Engineer: The target is DNA polymerase-3 subunit theta from Thorsellia: MKTEHNLAKLDTIAQQKLQVDMAASSVAYHEKYQQFVNLAEVSRNQPPELQSYFMERLDYYRQLSQTIGVLESIED

The starting binder is this nanobody: QVQLVESGGGLVQAGGSLRLSCAASGISVSLSIVGWYRQAPGKERELVAGISIDGIVIYYADSVKGRFTISRDNAKNTVYLQMNSLKPEDTAVYYCAAQSLSRSPKLYWGQGTQVTVSS

Predicted complex (target, then binder):
């Protein structure tokens, strides 16, 4: 995974956003299932320029998470 | 139990096309961030294409832009990688990976499918 240092590489912004989305969805999952998560630490670990994007995605995943028990079809 | 099963790999001549499939069970691809990764011998695994849960963010590595397309068929719970204009340097084992909002947040991995592009 090459989100790591080749600073200012423009083609890594979408890759970084995917990783930020993964972090945000993880936080929303932990919150829904009452598992510990240190939101401040997760946010600090995101690229500084994507921290507001992280919060936006977190809000989205929090809302989606609230509907999963009604809409999610988990086999098994 | 989460299971991702890749298929569609094989031997193809340069300039050819393949479509890889990743059939999922135990998770819903409609609630997953999904990526296709590849790993050539002696190289690190690299993300070549990825798609967010809502599809708003789509990533392609520079080396595959314009040639590869990631897509999902939610009704079949399957993710695809359409690979066109294949080059010998695309030779690798291709893996799908997913992180689902409805499961413990980690990447679940398939076993991989071999793609070999001959010149």
């Amino acid at each position: 995974m090459k989100t790591e240092h080749n600073l200012a590489k423009l083609d890594t912004i979408a890759q970084q956003k995917l990783q930020v989305d993964m972090a945000a969805s993880s936080v929303a999952y932990h919150e829904k299932y009452q598992q510990f998560v240190n939101l401040a630490e997760v946010s600090r670990n995101q690229p500084p320029e994507l921290q507001s994007y992280f919060m936006e995605r977190l809000d989205y995943y929090r809302q989606l998470s609230q509907t999963i028990g009604v809409l999610e079809s988990i086999e098994d | 139990q989460v299971q991702l099963v890749e298929s569609g790999g094989g031997l193809v001549q340069a300039g050819g096309s393949l479509r890889l499939s990743c059939a999922a069970s135990g998770i819903s691809v409609s609630l997953s961030i999904v990526g296709w990764y590849r790993q050539a011998p002696g190289k690190e695994r690299e993300l070549v294409a990825g798609i967010s849960i809502d599809g708003i963010v789509i990533y392609y590595a520079d080396s595959v832009k314009g040639r590869f397309t990631i897509s999902r068929d939610n009704a079949k719970n399957t993710v695809y990688l359409q690979m066109n204009s294949l080059k010998p340097e695309d030779t690798a084992v291709y893996y799908c990976a997913a992180q689902s909002l409805s499961r413990s947040p980690k990447l679940y991995w398939g076993q991989g499918t071999q793609v070999t592009v001959s010149s």

Where do they meet?

Analyst: On a helical surface that includes target L18, M22, Y29, Y61, L64 and I68, with charged D21 and R57. All three binder CDR loops and some framework residues take part. Numbering runs sequentially along each chain, not by an antibody scheme. The structures and binding effects are computed, so treat them as plausible guesses rather than measurements.

Engineer: Round 1 is L101V/P105T in CDR3. Binder L101 rests against target S25, Y61, L64 and I68, and binder P105 against target S26, Y29 and H30. What happens?

Analyst: Predicted binding is far weaker, and no reliable pose emerges. Shortening the leucine or losing the rigid proline could unseat the loop, but this pair cannot separate the two.

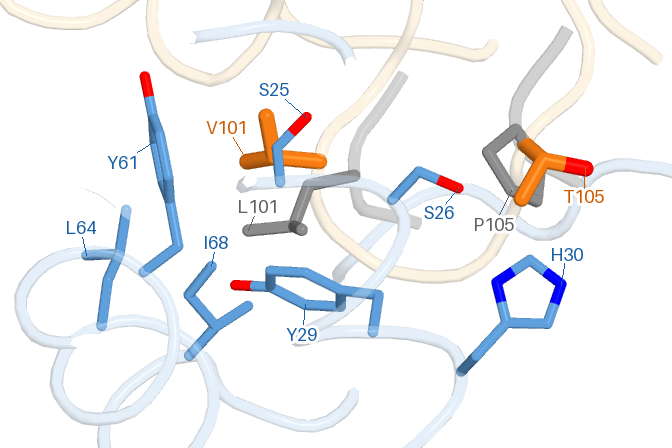
L101V/P105T near target S25, Y29, H30 and Y61, with old side chains gray, new ones orange and target residues blue. Only one of the repeated predictions is pictured each time, with dashes for its possible hydrogen bonds; the discussion ignores those that don't recur across predictions.

Engineer: Round 2 is L31N in CDR1, where the leucine touches target L64 and I68.

Analyst: That is expected to reduce affinity. The binder's placement becomes uncertain, probably because a polar amide is a poor partner for two hydrophobic side chains.

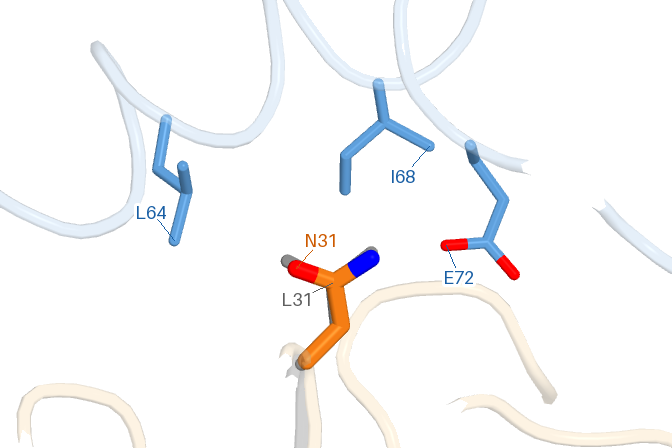
L31N laid onto the earlier pose, beside target L64, I68 and E72.

Engineer: What about I33F in round 3? This CDR1 isoleucine meets target D21 and M22.

Analyst: Predicted binding is weaker. The phenylalanine touches target L18 and M22, but binder L31 loses target L64, while binder L107's contact and binder Q99's hydrogen bond with target M22 both disappear. The larger ring may push its neighbours away.

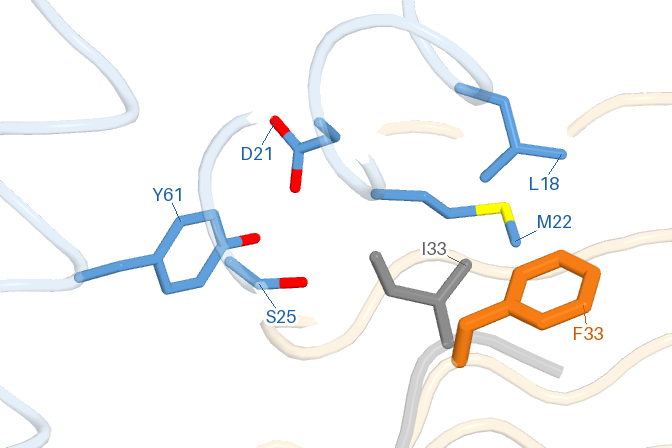
I33F among target L18, D21, M22, S25 and Y61.

Engineer: Round 4 is L101T alone, replacing the leucine that lies against target S25, Y61, L64 and I68.

Analyst: It is expected to reduce affinity sharply, and it leaves no dependable pose. A short, branched side chain probably cannot reach across this patch, which would also fit the valine in round 1.

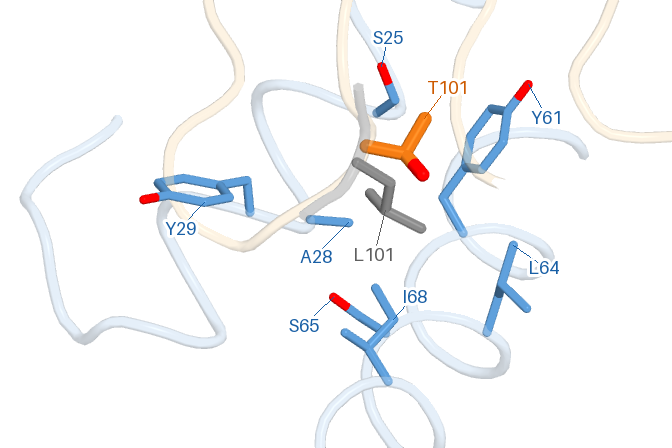
L101T laid onto the earlier pose, near target S25, Y61, L64 and I68.

Engineer: Round 5 is V57T/S102E. Binder V57 in CDR2 contacts target A14, K17 and L18, while binder S102 only grazes target Y29, I68 and E72.

Analyst: Predicted binding is stronger, and both edits enter the running best. The threonine keeps the valine's contacts and adds a hydrogen bond to target Y53, while the glutamate just brushes target Y29. Adding a hydroxyl without changing shape plausibly helps, though neither edit is tried alone.

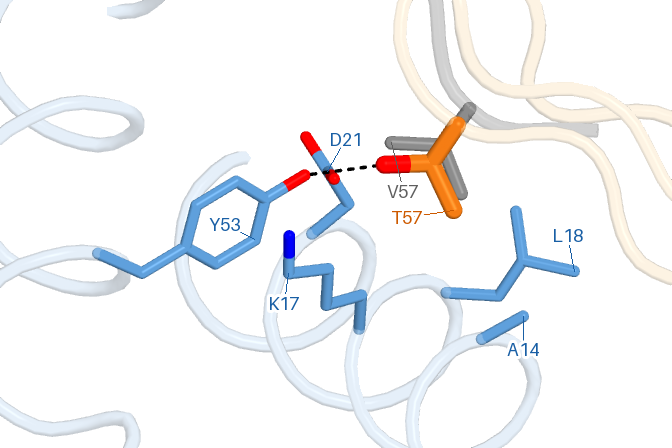
V57T with target A14, K17, L18, D21 and Y53.

Engineer: Round 6 is G50S/I56M in CDR2. The glycine lightly touches target L18, and the isoleucine skims target Y53 and R57.

Analyst: Predicted binding is much weaker. The serine still only brushes target L18, the methionine finds no steady partner, and the pose shifts. Binder L47 gains target Q15 and L18, but binder T57 loses target A14, K17 and L18. There may be little room at binder position 50, although either edit could cause the shift.

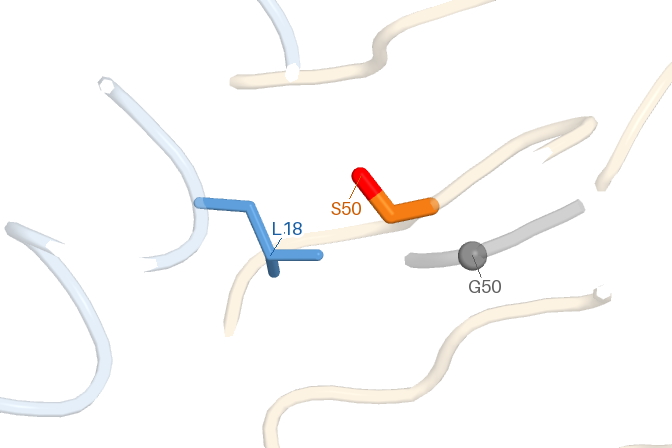
G50S beside target L18.

Engineer: Round 7 is L101K/R103Y. The leucine now contacts target S25, L64 and I68, and the arginine hardly reaches target Y29.

Analyst: The pair is expected to reduce affinity greatly. With no trustworthy pose, contacts cannot explain why. Burying the lysine's charge might be costly, but the tyrosine could also be responsible.

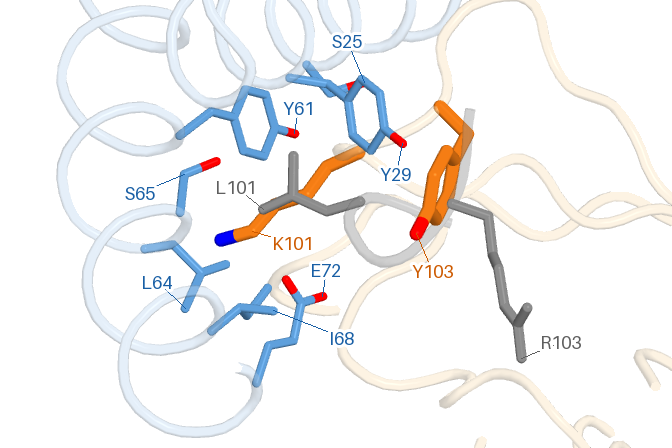
L101K/R103Y laid onto the earlier pose, near target S25, Y29, L64 and I68.

Engineer: How does L31R/D54E fare in round 8? The leucine sits on target L64 and I68. The CDR2 aspartate forms a salt bridge with target R57 and leans on target Y60.

Analyst: Predicted binding is far weaker. The glutamate keeps both interactions, but the arginine retains only target I68. Binder T57 loses target A14, K17 and L18, while binder L47 gains target L18. A charge on the hydrophobic patch, or a longer acid displacing CDR2, could be the cause.

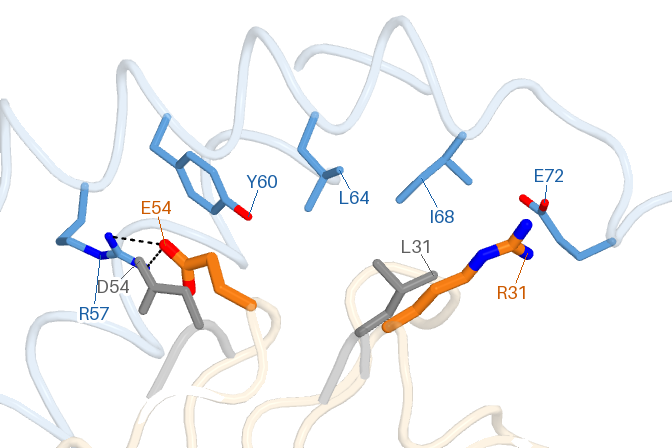
L31R/D54E with target R57, Y60, L64, I68 and E72.

Engineer: Round 9 is L31M/I33V, changing the leucine on target L64 and I68 and the isoleucine on target D21 and M22.

Analyst: These edits are expected to reduce affinity. The methionine keeps both partners, but the valine holds only target M22. Hydrogen bonds also vanish between binder Q99 and target S25, and between the binder S104 backbone and target Y29. Shape seems to matter here as well as hydrophobicity.

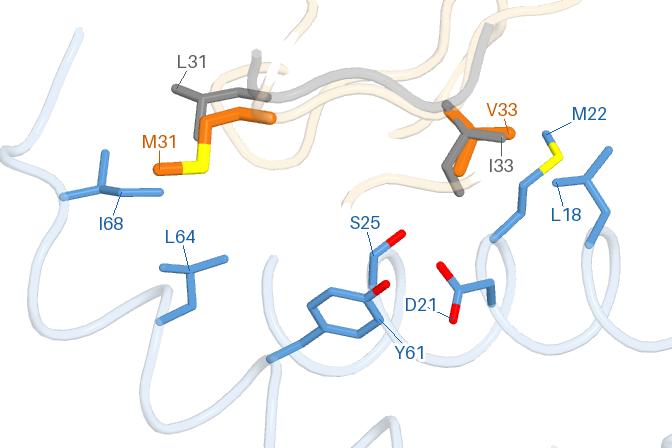
L31M/I33V near target D21, M22, L64 and I68.

Engineer: Round 10 is L31F/I53H. The leucine again starts on target L64 and I68, and the CDR2 isoleucine touches target Y61.

Analyst: Predicted binding is weaker. The phenylalanine keeps the leucine's partners, and the histidine touches target Y60, Y61 and L64, hydrogen bonding to both tyrosines. Binder T57 loses target A14. These contacts don't readily explain the decline, though burying a polar ring may cost more than its bonds return.

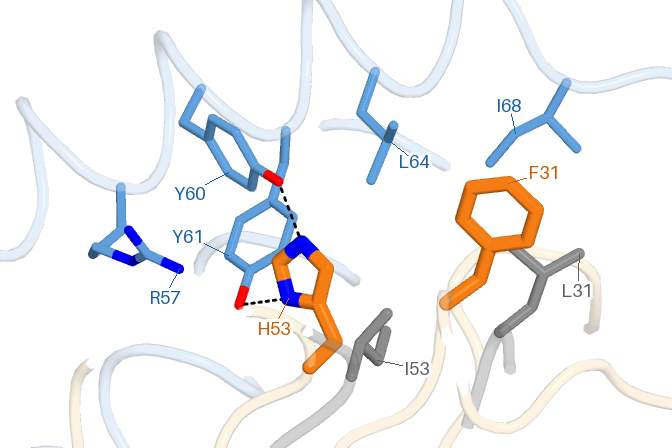
L31F/I53H with target R57, Y60, Y61, L64 and I68.

Engineer: And L107T in round 11? That CDR3 leucine lies against target M22.

Analyst: It is expected to reduce affinity. The threonine makes no lasting target contact, presumably being too short and polar to cover the methionine.

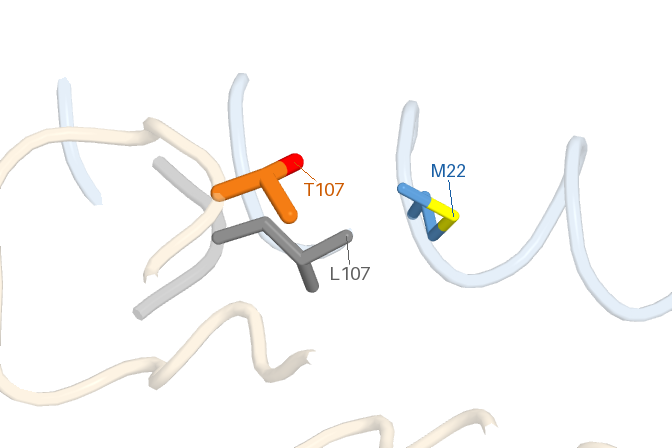
L107T beside target M22.

Engineer: Round 12 is L31P/D54E, replacing the leucine on target L64 and I68 and the aspartate that engages target R57 and Y60.

Analyst: Predicted binding is much weaker, with no settled pose. Proline may distort CDR1. However, both designs containing D54E fare very poorly, so the longer acid may share the blame.

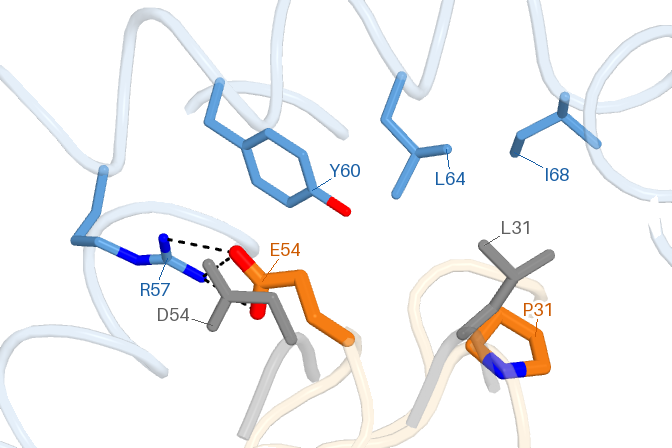
L31P/D54E with target R57, Y60, L64 and I68.

Engineer: Round 13 is L101Y. What does tyrosine do where leucine meets target S25, L64 and I68?

Analyst: It is expected to reduce affinity. The tyrosine keeps those partners and adds target A28, Y29, Y61 and S65, with hydrogen bonds to target S65 and the backbones of target Y29 and Y61. The richer contacts don't account for the result; perhaps the rigid ring fits only with strain.

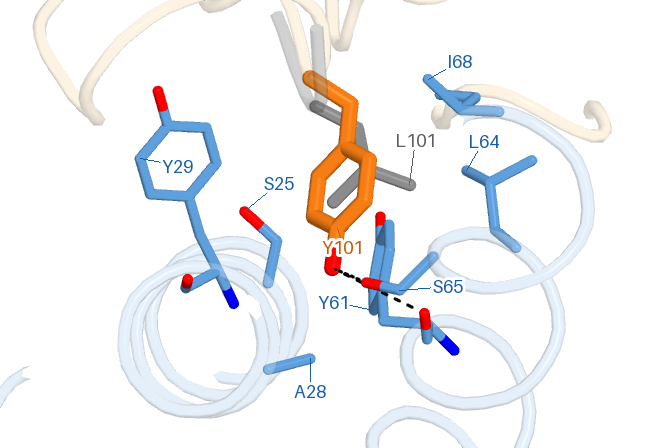
L101Y among target S25, A28, Y29, Y61, L64, S65 and I68.

Engineer: Round 14 is I56R/L101R. The isoleucine skims target Y53 and R57, and the leucine contacts target S25, L64 and I68.

Analyst: Predicted binding is stronger, so both edits join the running best. Binder R56 only grazes target R57. Binder R101 lies along target S25, A28, Y29 and I68, hydrogen bonding to target S65 and the target Y61 backbone. Binder L47 gains target Q15 and L18, and target L64 passes from binder L31 to binder I53. Binder T57 loses target A14, and binder Q99 its bond to target S25. A flexible chain with a broad hydrogen-bonding tip may suit position 101, though I56R could contribute too.

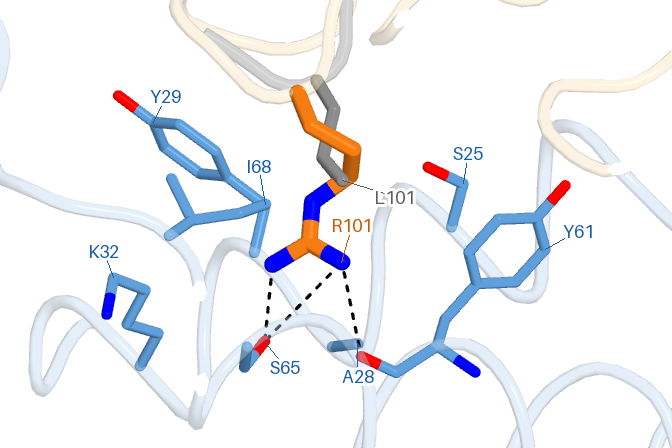
L101R among target S25, A28, Y29, K32, Y61, S65 and I68.

Engineer: Round 15 is S52T/R101W. The CDR2 serine sits just within reach of target D21, R57 and Y61. The arginine has the contacts you described, including bonds to target Y61 and S65.

Analyst: This is expected to reduce affinity substantially. The tryptophan covers the arginine's patch and target L64 but makes neither hydrogen bond, and the threonine presses against target D21. Binder R56 settles on target R57, while binder I33 and L47 lose target L18 and binder I53 loses target L64. Extra bulk at either position may pry the surfaces apart.

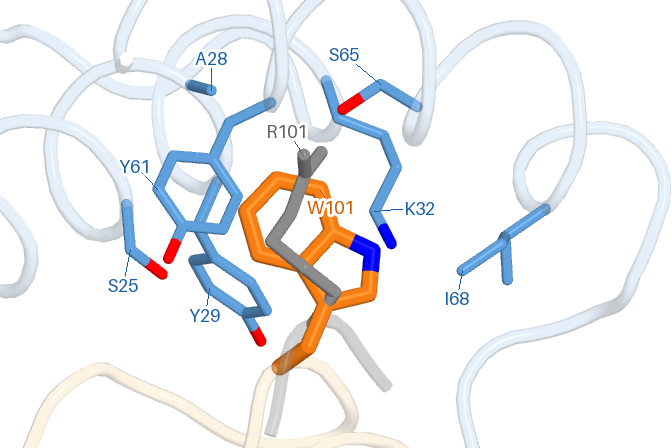
R101W among target S25, A28, Y29, K32, Y61, S65 and I68.

Engineer: Round 16 is T57A/E102S. The threonine now touches target K17 and hydrogen bonds to target Y53, and the glutamate rests on target L71.

Analyst: Predicted binding is weaker. The alanine scarcely reaches target Y53, and the serine only brushes target E72. Both smaller residues give up contact, and either loss could matter.

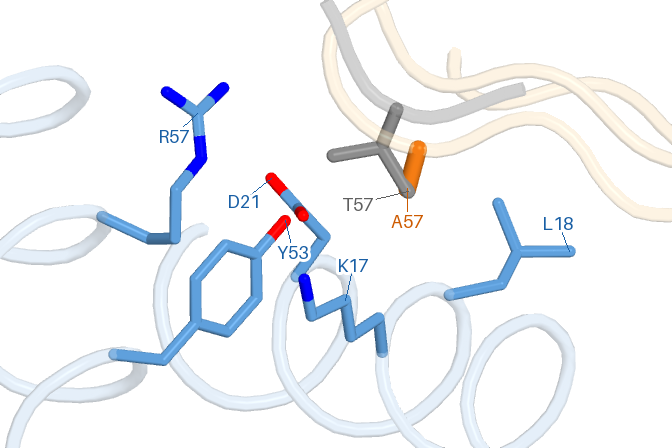
T57A with target K17, L18, D21, Y53 and R57.

Engineer: Round 17 is S52A, at the serine that lightly touches target D21, R57 and Y61.

Analyst: It is expected to enhance affinity greatly, and it enters the running best. The alanine makes the same faint contacts. Elsewhere, binder L47 gains target A14 and a backbone hydrogen bond to target Q15, and binder D54 gains one to target Y60, while binder T57 loses its bond to target Y53. Removing a poorly satisfied hydroxyl may let the surrounding interface settle closer.

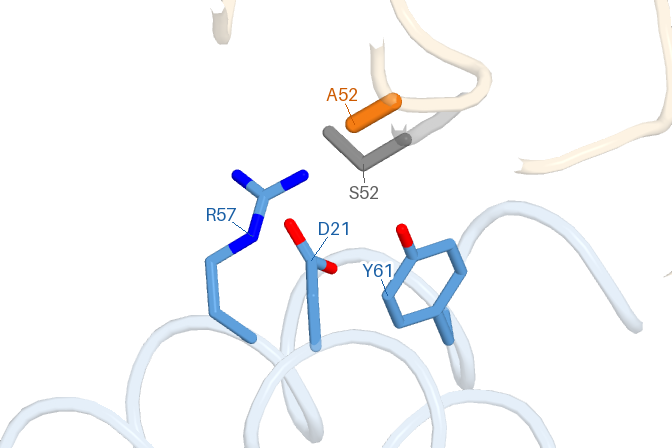
S52A with target D21, R57 and Y61.

Engineer: Which design comes out best overall?

Analyst: The one carrying S52A/I56R/V57T/L101R/S102E. Its predicted binding is far stronger than the starting design's, and its interface is modelled with confidence: QVQLVESGGGLVQAGGSLRLSCAASGISVSLSIVGWYRQAPGKERELVAGIAIDGRTIYYADSVKGRFTISRDNAKNTVYLQMNSLKPEDTAVYYCAAQSRERSPKLYWGQGTQVTVSS

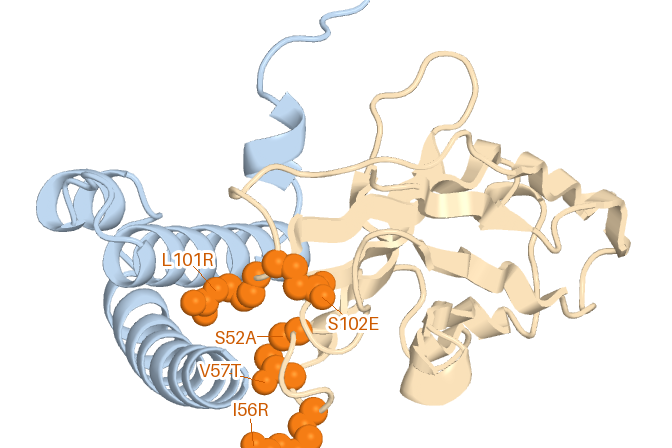
The final complex, with the target pale blue, the binder pale orange and side chains changed from the start as orange spheres.

Engineer: So what does this target want from a binder?

Analyst: The predictions favor aliphatic side chains on its hydrophobic patches, supported by well-placed polar groups. That means binder I33 on target M22, binder I53 on target Y61 and L64, and binder L47 on target A14, Q15 and L18. Leucine is also favored at binder 31 and 107, although neither is a main contact in the final model.

In CDR2, they favor alanine at 52, threonine at 57 and an aspartate at 54 pairing with target R57. Binder Y59, never edited, hydrogen bonds to target D21 and Y53. In CDR3, the favored design has R101 reaching target S65 and the target Y61 backbone, while binder Q99 holds target M22 and binder S104 and P105 meet target Y29. The gains at binder 56, 57, 101 and 102 come in pairs, so individual credit remains uncertain.

The predictions argue against short branched residues or aromatic rings at binder 101, polar replacements at 31 and 107, and a bulky ring at 33. Extra contacts alone do not ensure stronger predicted binding, and the largest modelled gain comes from trimming a residue that hardly meets the target.